Nanobody variants against an integrase DNA-binding domain-containing protein

The target, an integrase DNA-binding domain-containing protein from Sphingomonadales, is represented by this sequence: MPLKELEVRYASRRSKDYKLGDGGGLYLLVRPTGSRLWRMKYRFDGKEKLLSFGRYPEVTLAEARLRRAEAKLALARGEDPGPRAAVL

The starting binder is a 119-residue nanobody: QWQLVESGGGLVQAGGSLRLSCTASGFTFSLYIMGWYRQTAGNEREWVAFILRVGIADYADSVKGRFTISRDNAKNTVYLQMNSLKPEDTAVYYCAALQFYGSTLIKYWGQGTPVTVSS

Predicted complex (target, then binder):
């Protein structure tokens, strides 16, 4: 089931890390500190890789899904969506 | 100095339609993801629709089937066609250009155009 906005908004910390999945490799990582971080698991060149999309609420659920869509387009073109920060 | 200018807002009866426009200047419009957000008094801005550079669009559940986002790169303009309007759609509508920079999302905002839907 894809996440609902209220699930993201009210995701509270626990004693250990936990994840709330939205599908397509996107999930919200909830840290014991209360930080809520967007991550996307994907595969490229036979390797499992991980993207960070920033922190809720600075990046909303809709915006994280938008970044996922952009990443999936890059993957469909044979491009790794991950190393864009290295180009700076 | 880039700029986003929204237009097309106004007062409309429930069931009616409006078309919002947002014209961009000062940047390479075709390279940006464009979106529409809206905000009611006392609340945070909420996402309404996004359109990718390649024209693929997505919508908030509350507007799917009623709203259509489109872009005309030759005119540096993004549109929001709003059909079957409801009083709940009353808000100030903001155009946005979006840039992902590593794990940072940078949002560039227009000034907003008010939309009021009366019952």
């Amino acid at each position: 089931m894809p996440l609902k906005e209220l699930e993201v908004r009210y995701a509270s910390r626990r004693s250990k890390d936990y994840k709330l999945g939205d599908g397509g490799g996107l999930y919200l990582l909830v840290r014991p500190t209360g930080s809520r971080l967007w991550r996307m698991k994907y595969r490229f060149d036979g390797k499992e890789k991980l993207l960070s999309f920033g922190r809720y609420p600075e990046v909303t659920l809709a915006e994280a899904r938008l970044r996922r869509a952009e990443a999936k387009l890059a993957l469909a073109r044979g491009e790794d969506p991950g190393p864009r920060a290295a180009v700076l | 100095q880039w700029q986003l200018v929204e237009s097309g807002g106004g007062l409309v009866q429930a069931g009616g339609s409006l078309r919002l426009s947002c014209t961009a200047s000062g940047f390479t419009f075709s390279l940006y993801i464009m979106g529409w957000y809206r905000q009611t008094a006392g609340n945070e801005r909420e996402w309404v629709a996004f359109i990718l550079r390649v024209g693929i669009a997505d919508y908030a559940d509350s507007v799917k089937g009623r709203f259509t986002i489109s872009r005309d790169n030759a005119k540096n303009t993004v549109y929001l066609q709003m059909n079957s309007l409801k009083p709940e759609d009353t808000a100030v509508y903001y155009c946005a250009a979006l840039q992902f920079y590593g794990s940072t999302l940078i949002k560039y905002w227009g000034q907003g155009t008010p939309v009021t839907v009366s019952s």

The site is mostly helical, with target Ala62, Leu66, Ala69 and Leu73 offering nonpolar surface among the charged Glu63, Arg65, Arg67 and Glu70. A strand contributes Ser52 to Gly54, and a loop adds Glu58 and Val59. Numbering runs sequentially along each chain and follows no antibody scheme. All structures are modeled, and all outcomes are predictions rather than measurements.

The first edit, Phe50Tyr in the binder's CDR2, probably leaves it binding less tightly. Phe50 rests against target Ala62, Glu63 and Leu66, whereas the mutant cannot be placed reliably. The added hydroxyl may be hard to accommodate there, and Phe50 stays.

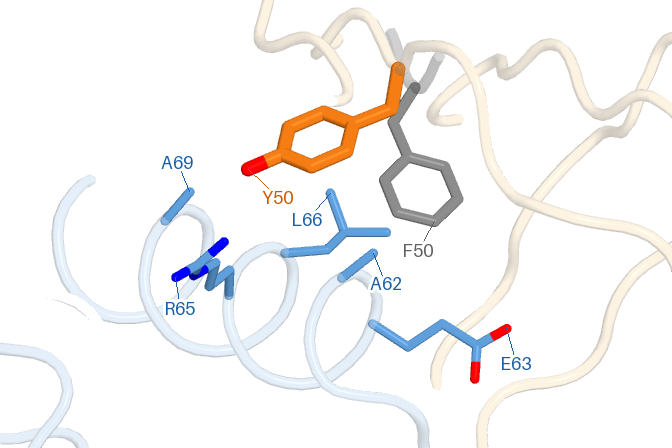
Phe50Tyr near target Ala62, Glu63 and Leu66, with the old side chain gray, the new one orange and target residues blue. Throughout, dashed lines are the polar contacts of just the one model drawn; some don't hold up in repeat predictions, and the text doesn't count them.

If Lys107Asn is made in CDR3, binding is likely to be far poorer. Lys107 forms a salt bridge with target Glu63, which the shorter, neutral asparagine cannot do. That loss is a plausible cause, though the mutant's position is uncertain. Lysine is kept.

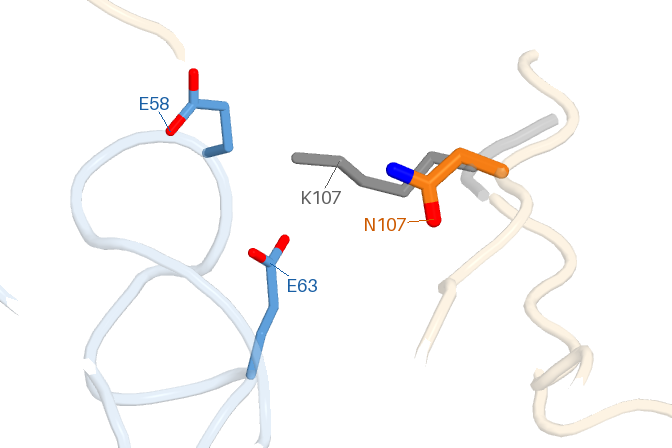
Lys107Asn, laid onto the earlier design's pose, with target Glu58 and Glu63.

With Phe100Trp in CDR3, the complex is predicted to be tighter than the starting one. Phenylalanine lies against target Arg67, and tryptophan keeps that contact while reaching Phe53 and Val59. Its larger ring seems to span the space between helix and strand. This becomes the best design so far.

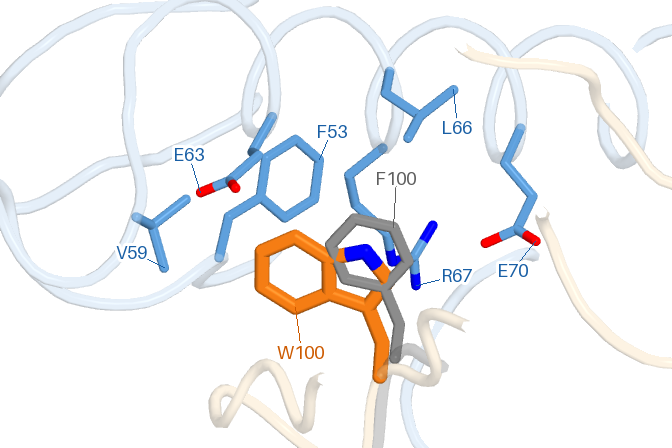
Phe100Trp with target Phe53, Val59 and Arg67.

The mutant combining Trp100Val and Ser103Thr in CDR3 probably binds much less strongly. Valine touches target Arg67 but loses Phe53 and Val59. Threonine still meets target Ser52, but serine's backbone hydrogen bond to Gly54 is gone. This mutant alone cannot separate the two effects, and neither edit is kept.

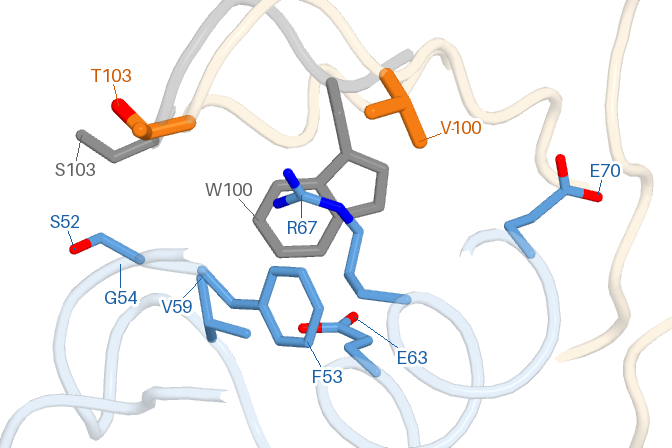
Trp100Val and Ser103Thr with target Ser52, Phe53, Gly54, Val59 and Arg67.

Asp58Tyr, in CDR2, probably leaves the binder holding the target more tightly. Aspartate has no lasting contact, while tyrosine settles against target Leu66 and Ala69. A ring presumably suits this nonpolar patch better than a short, charged side chain does. The edit is carried forward.

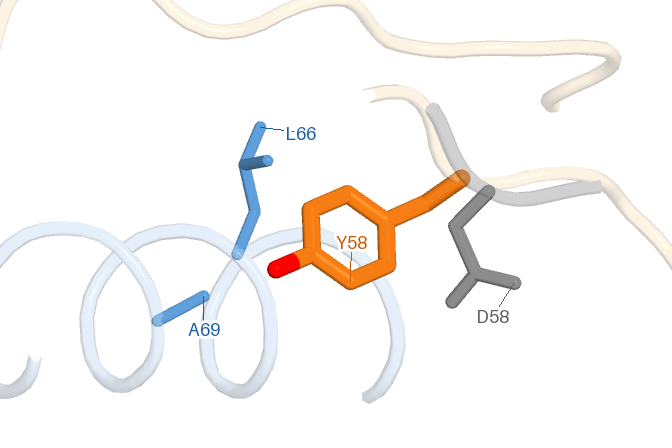
Asp58Tyr with target Leu66 and Ala69.

If Trp100Glu is made, binding is likely to be much poorer. In the best design so far, Trp100 hydrogen-bonds to the backbone of target Phe53 and lies against Phe53, Glu63 and Arg67. The mutant yields no dependable arrangement, but glutamate lacks both the broad ring and its hydrogen-bond donor, which may explain the drop. Trp100 stays.

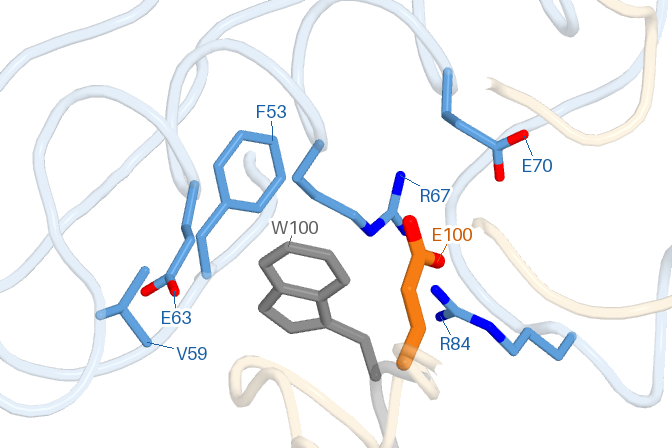
Trp100Glu, laid onto the earlier design's pose, with target Phe53, Glu63 and Arg67.

With Tyr58Met and the CDR3 edit Gln99Arg together, the complex is predicted to be tighter than that of the best design so far. Methionine keeps the contact with target Leu66 and trades Ala69 for Arg65, perhaps because its flexible chain can follow the helix surface. Neither residue at binder position 99 touches the target consistently, yet arginine changes the charge, so neither edit can take sole credit. Both are carried forward.

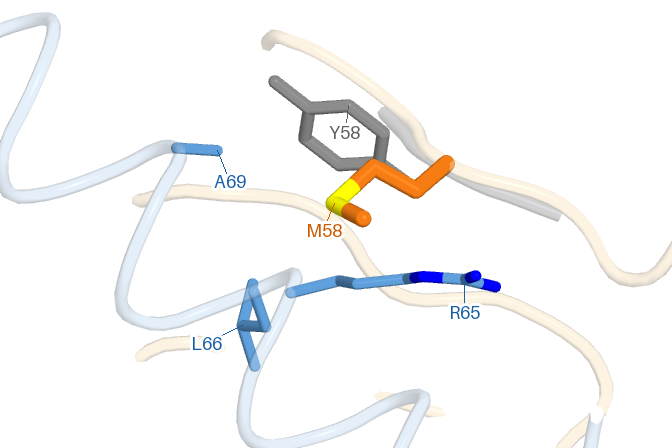
Tyr58Met with target Arg65, Leu66 and Ala69.

The Ile56Val mutant, in CDR2, probably binds about as strongly. Both side chains touch target Leu73, so isoleucine's extra carbon appears to add little. Ile56 is retained.

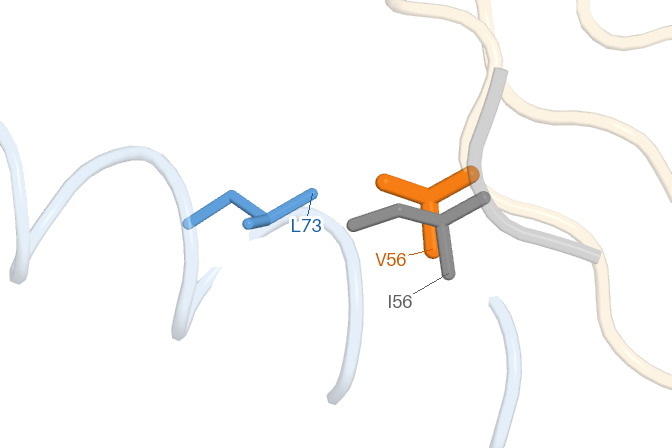
Ile56Val with target Leu73.

Trp100Asp probably leaves the binder attached far less tightly. Aspartate forms a salt bridge with target Arg67, and hydrogen bonds appear from the binder's Gly102 backbone to Arg67 and from its Lys107 to the target's Glu58 backbone. These apparently cannot replace tryptophan's hydrogen bond to Phe53 and its packing against Glu63, Leu66 and Arg67. Exposed salt bridges often yield little, because both charges are already well solvated by water. The edit is dropped.

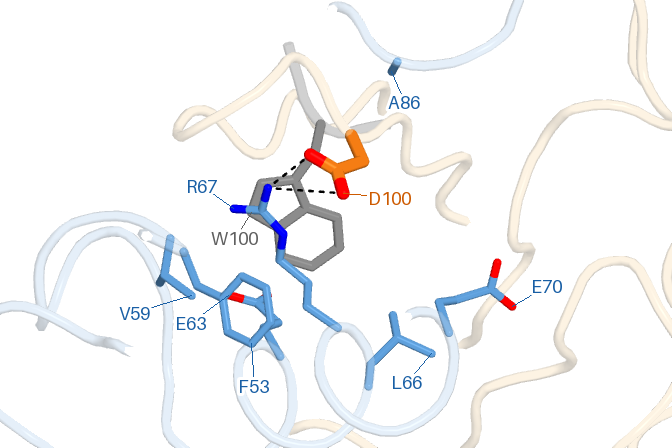
Trp100Asp with target Phe53, Glu63, Leu66 and Arg67.

If Leu98Val is made in CDR3, binding is likely to be poorer. Leucine only grazes target Glu63 and Leu66, and valine just brushes Leu66. Such faint contacts do not readily explain the result. Leu98 stays.

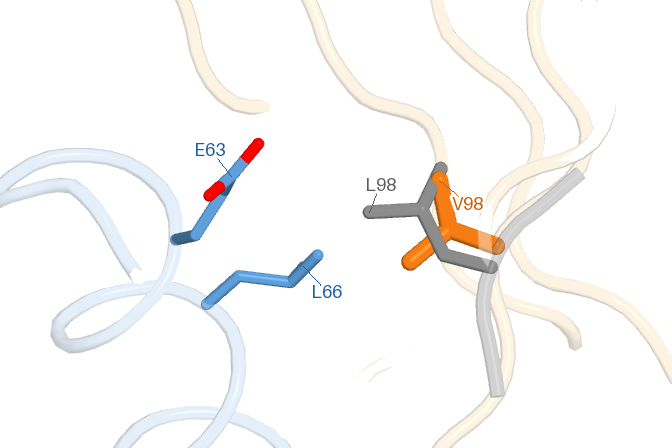
Leu98Val with target Glu63 and Leu66.

With Leu52Tyr in CDR2, the complex is predicted to be far weaker than that of the best design so far. Leucine sits against target Leu66 and Ala69. Tyrosine keeps both, reaches Glu70 and Leu73, and hydrogen-bonds to the Leu66 backbone. The contacts therefore do not account for the loss, although the larger ring may crowd the helix. Leucine is kept.

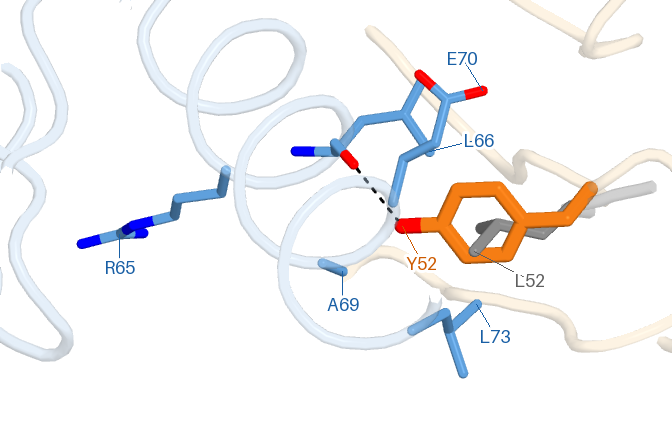
Leu52Tyr with target Leu66, Ala69, Glu70 and Leu73.

The mutant carrying Ser103Thr alone probably binds about as strongly. Either residue touches target Ser52, and serine stays. This points to Trp100Val as the main liability in the earlier pair, though the surrounding design has since changed.

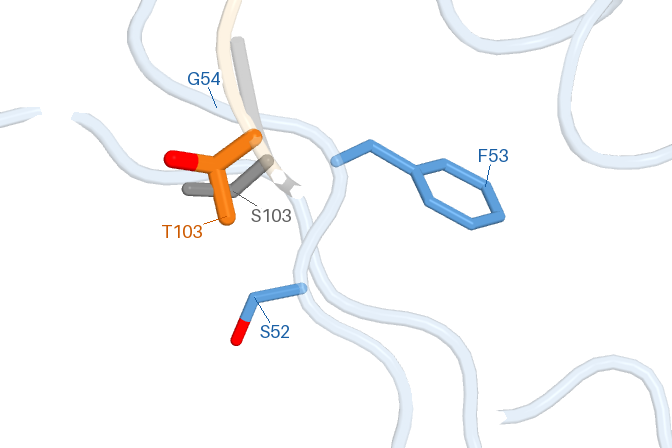
Ser103Thr with target Ser52, Phe53 and Gly54.

Ser103Ala probably leaves the binder holding on about as tightly. Alanine preserves the contact with target Ser52, suggesting that serine's hydroxyl is dispensable. The best design so far is unchanged.

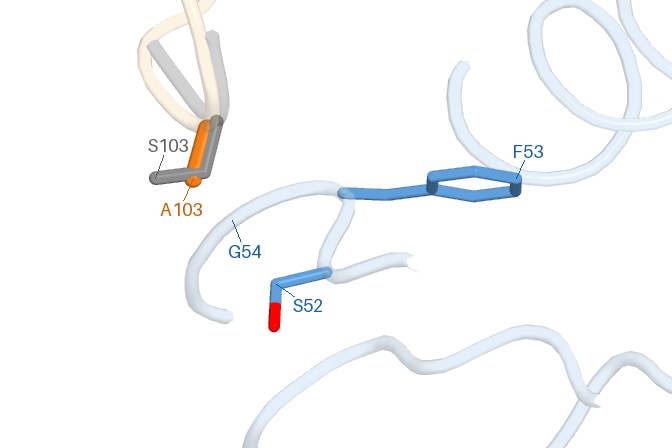
Ser103Ala with target Ser52, Phe53 and Gly54.

If Phe50Val is made, binding is likely to be far poorer. Valine reaches target Leu66 but not Ala62 or Glu63, and binder Leu52 also loses touch with target Ala69. This particular replacement may unsettle the neighboring packing, and it is not kept.

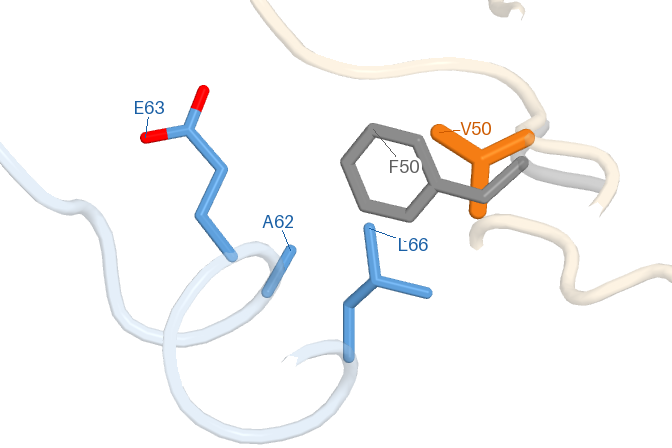
Phe50Val with target Ala62, Glu63 and Leu66.

With Leu105Asp in CDR3, the complex is expected to be much weaker than that of the best design so far. Leucine covers target Val59 and Glu63, whereas aspartate forms a salt bridge with Arg67. Binder Phe50 also parts from target Glu63, and binder Ser103 from target Ser52. Losing nonpolar cover and bringing a negative charge near Glu63 may outweigh the new pairing. Leu105 stays.

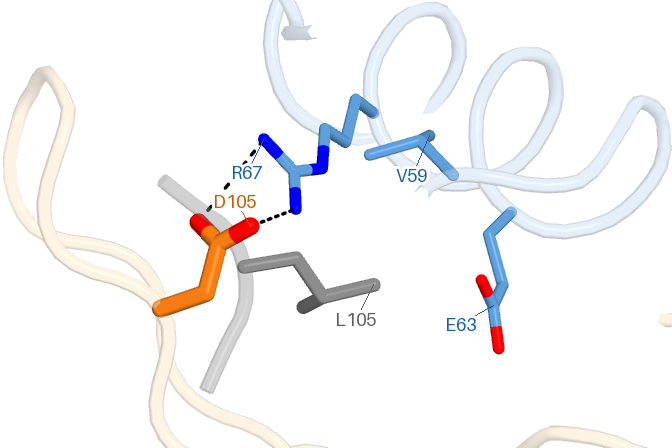
Leu105Asp with target Val59, Glu63 and Arg67.

The mutant combining Phe50Tyr and Lys107Ala probably binds far less strongly. It alters the ring lying on target Ala62, Glu63 and Leu66 and removes the charge that pairs with Glu63, and no trustworthy placement emerges. This agrees with the earlier single edits at these positions, but each edit's share is unknown. Both are dropped.

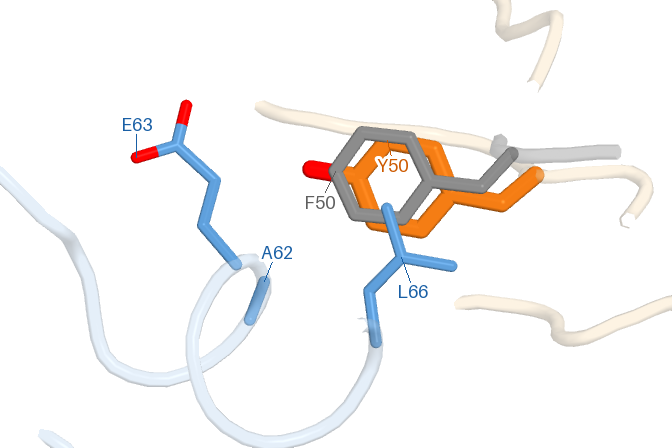
Phe50Tyr with target Ala62, Glu63 and Leu66.

If Phe50Ser and Leu98Val are made together, binding is likely to be comparable. Ser50 touches only target Leu66, and Val98 has no stable contact. Binder Leu52, Met58 and Leu105 also lose contact with target Leu66, Arg65 and Glu63, respectively. The contacts do not explain why this pair holds up when Phe50Val and Leu98Val each fall behind, but the result warns against assuming that position 50 must be large or aromatic. Neither edit is adopted.

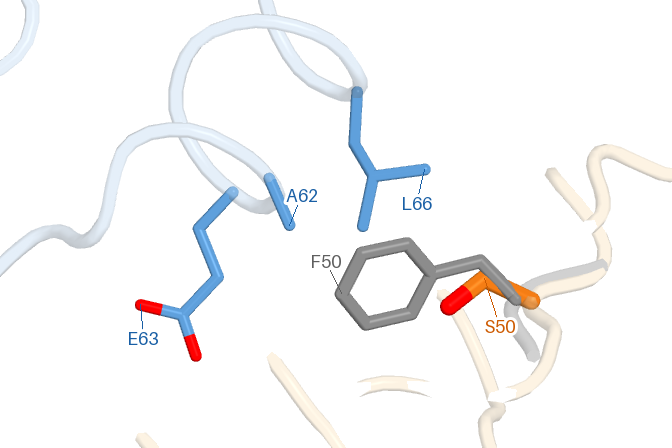
Phe50Ser with target Ala62, Glu63 and Leu66.

The best design overall differs from the start by Asp58Met, Gln99Arg and Phe100Trp. Its interface is modeled with confidence, and it is predicted to bind far better than the starting nanobody. Its sequence is: QWQLVESGGGLVQAGGSLRLSCTASGFTFSLYIMGWYRQTAGNEREWVAFILRVGIAMYADSVKGRFTISRDNAKNTVYLQMNSLKPEDTAVYYCAALRWYGSTLIKYWGQGTPVTVSS

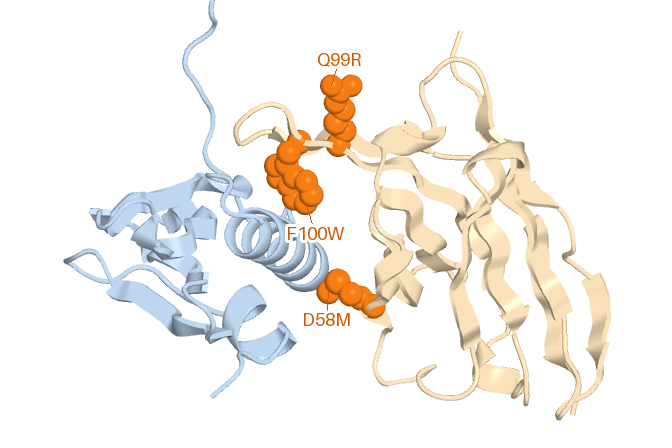
The whole final complex, with the target pale blue, the binder pale orange and the side chains that differ from the start as orange spheres.

The predictions favor a binder that covers the helix around target Leu66 with nonpolar side chains and gives target Glu63 polar partners. Binder Ile33, Trp47, Phe50, Leu52 and Ile56 supply much of that cover, helped at position 58 by tyrosine or by methionine, which is tested only alongside Arg99. Binder Lys107 and Tyr37 engage Glu63, while the framework's Glu44 pairs with target Arg9 in an untested salt bridge. In CDR3, the preferred residues are tryptophan at 100, where it links the target's helix and strand, and leucine at 98 and 105. Position 56 tolerates valine, and 103 accepts alanine or threonine.

The predictions disfavor acidic residues at binder positions 100 and 105, even when they pair with target Arg67, as well as tyrosine at 52 and loss of the lysine at 107. Phenylalanine is the best-supported choice at 50, where tyrosine and valine fare worse and serine keeps level in the one combination tried.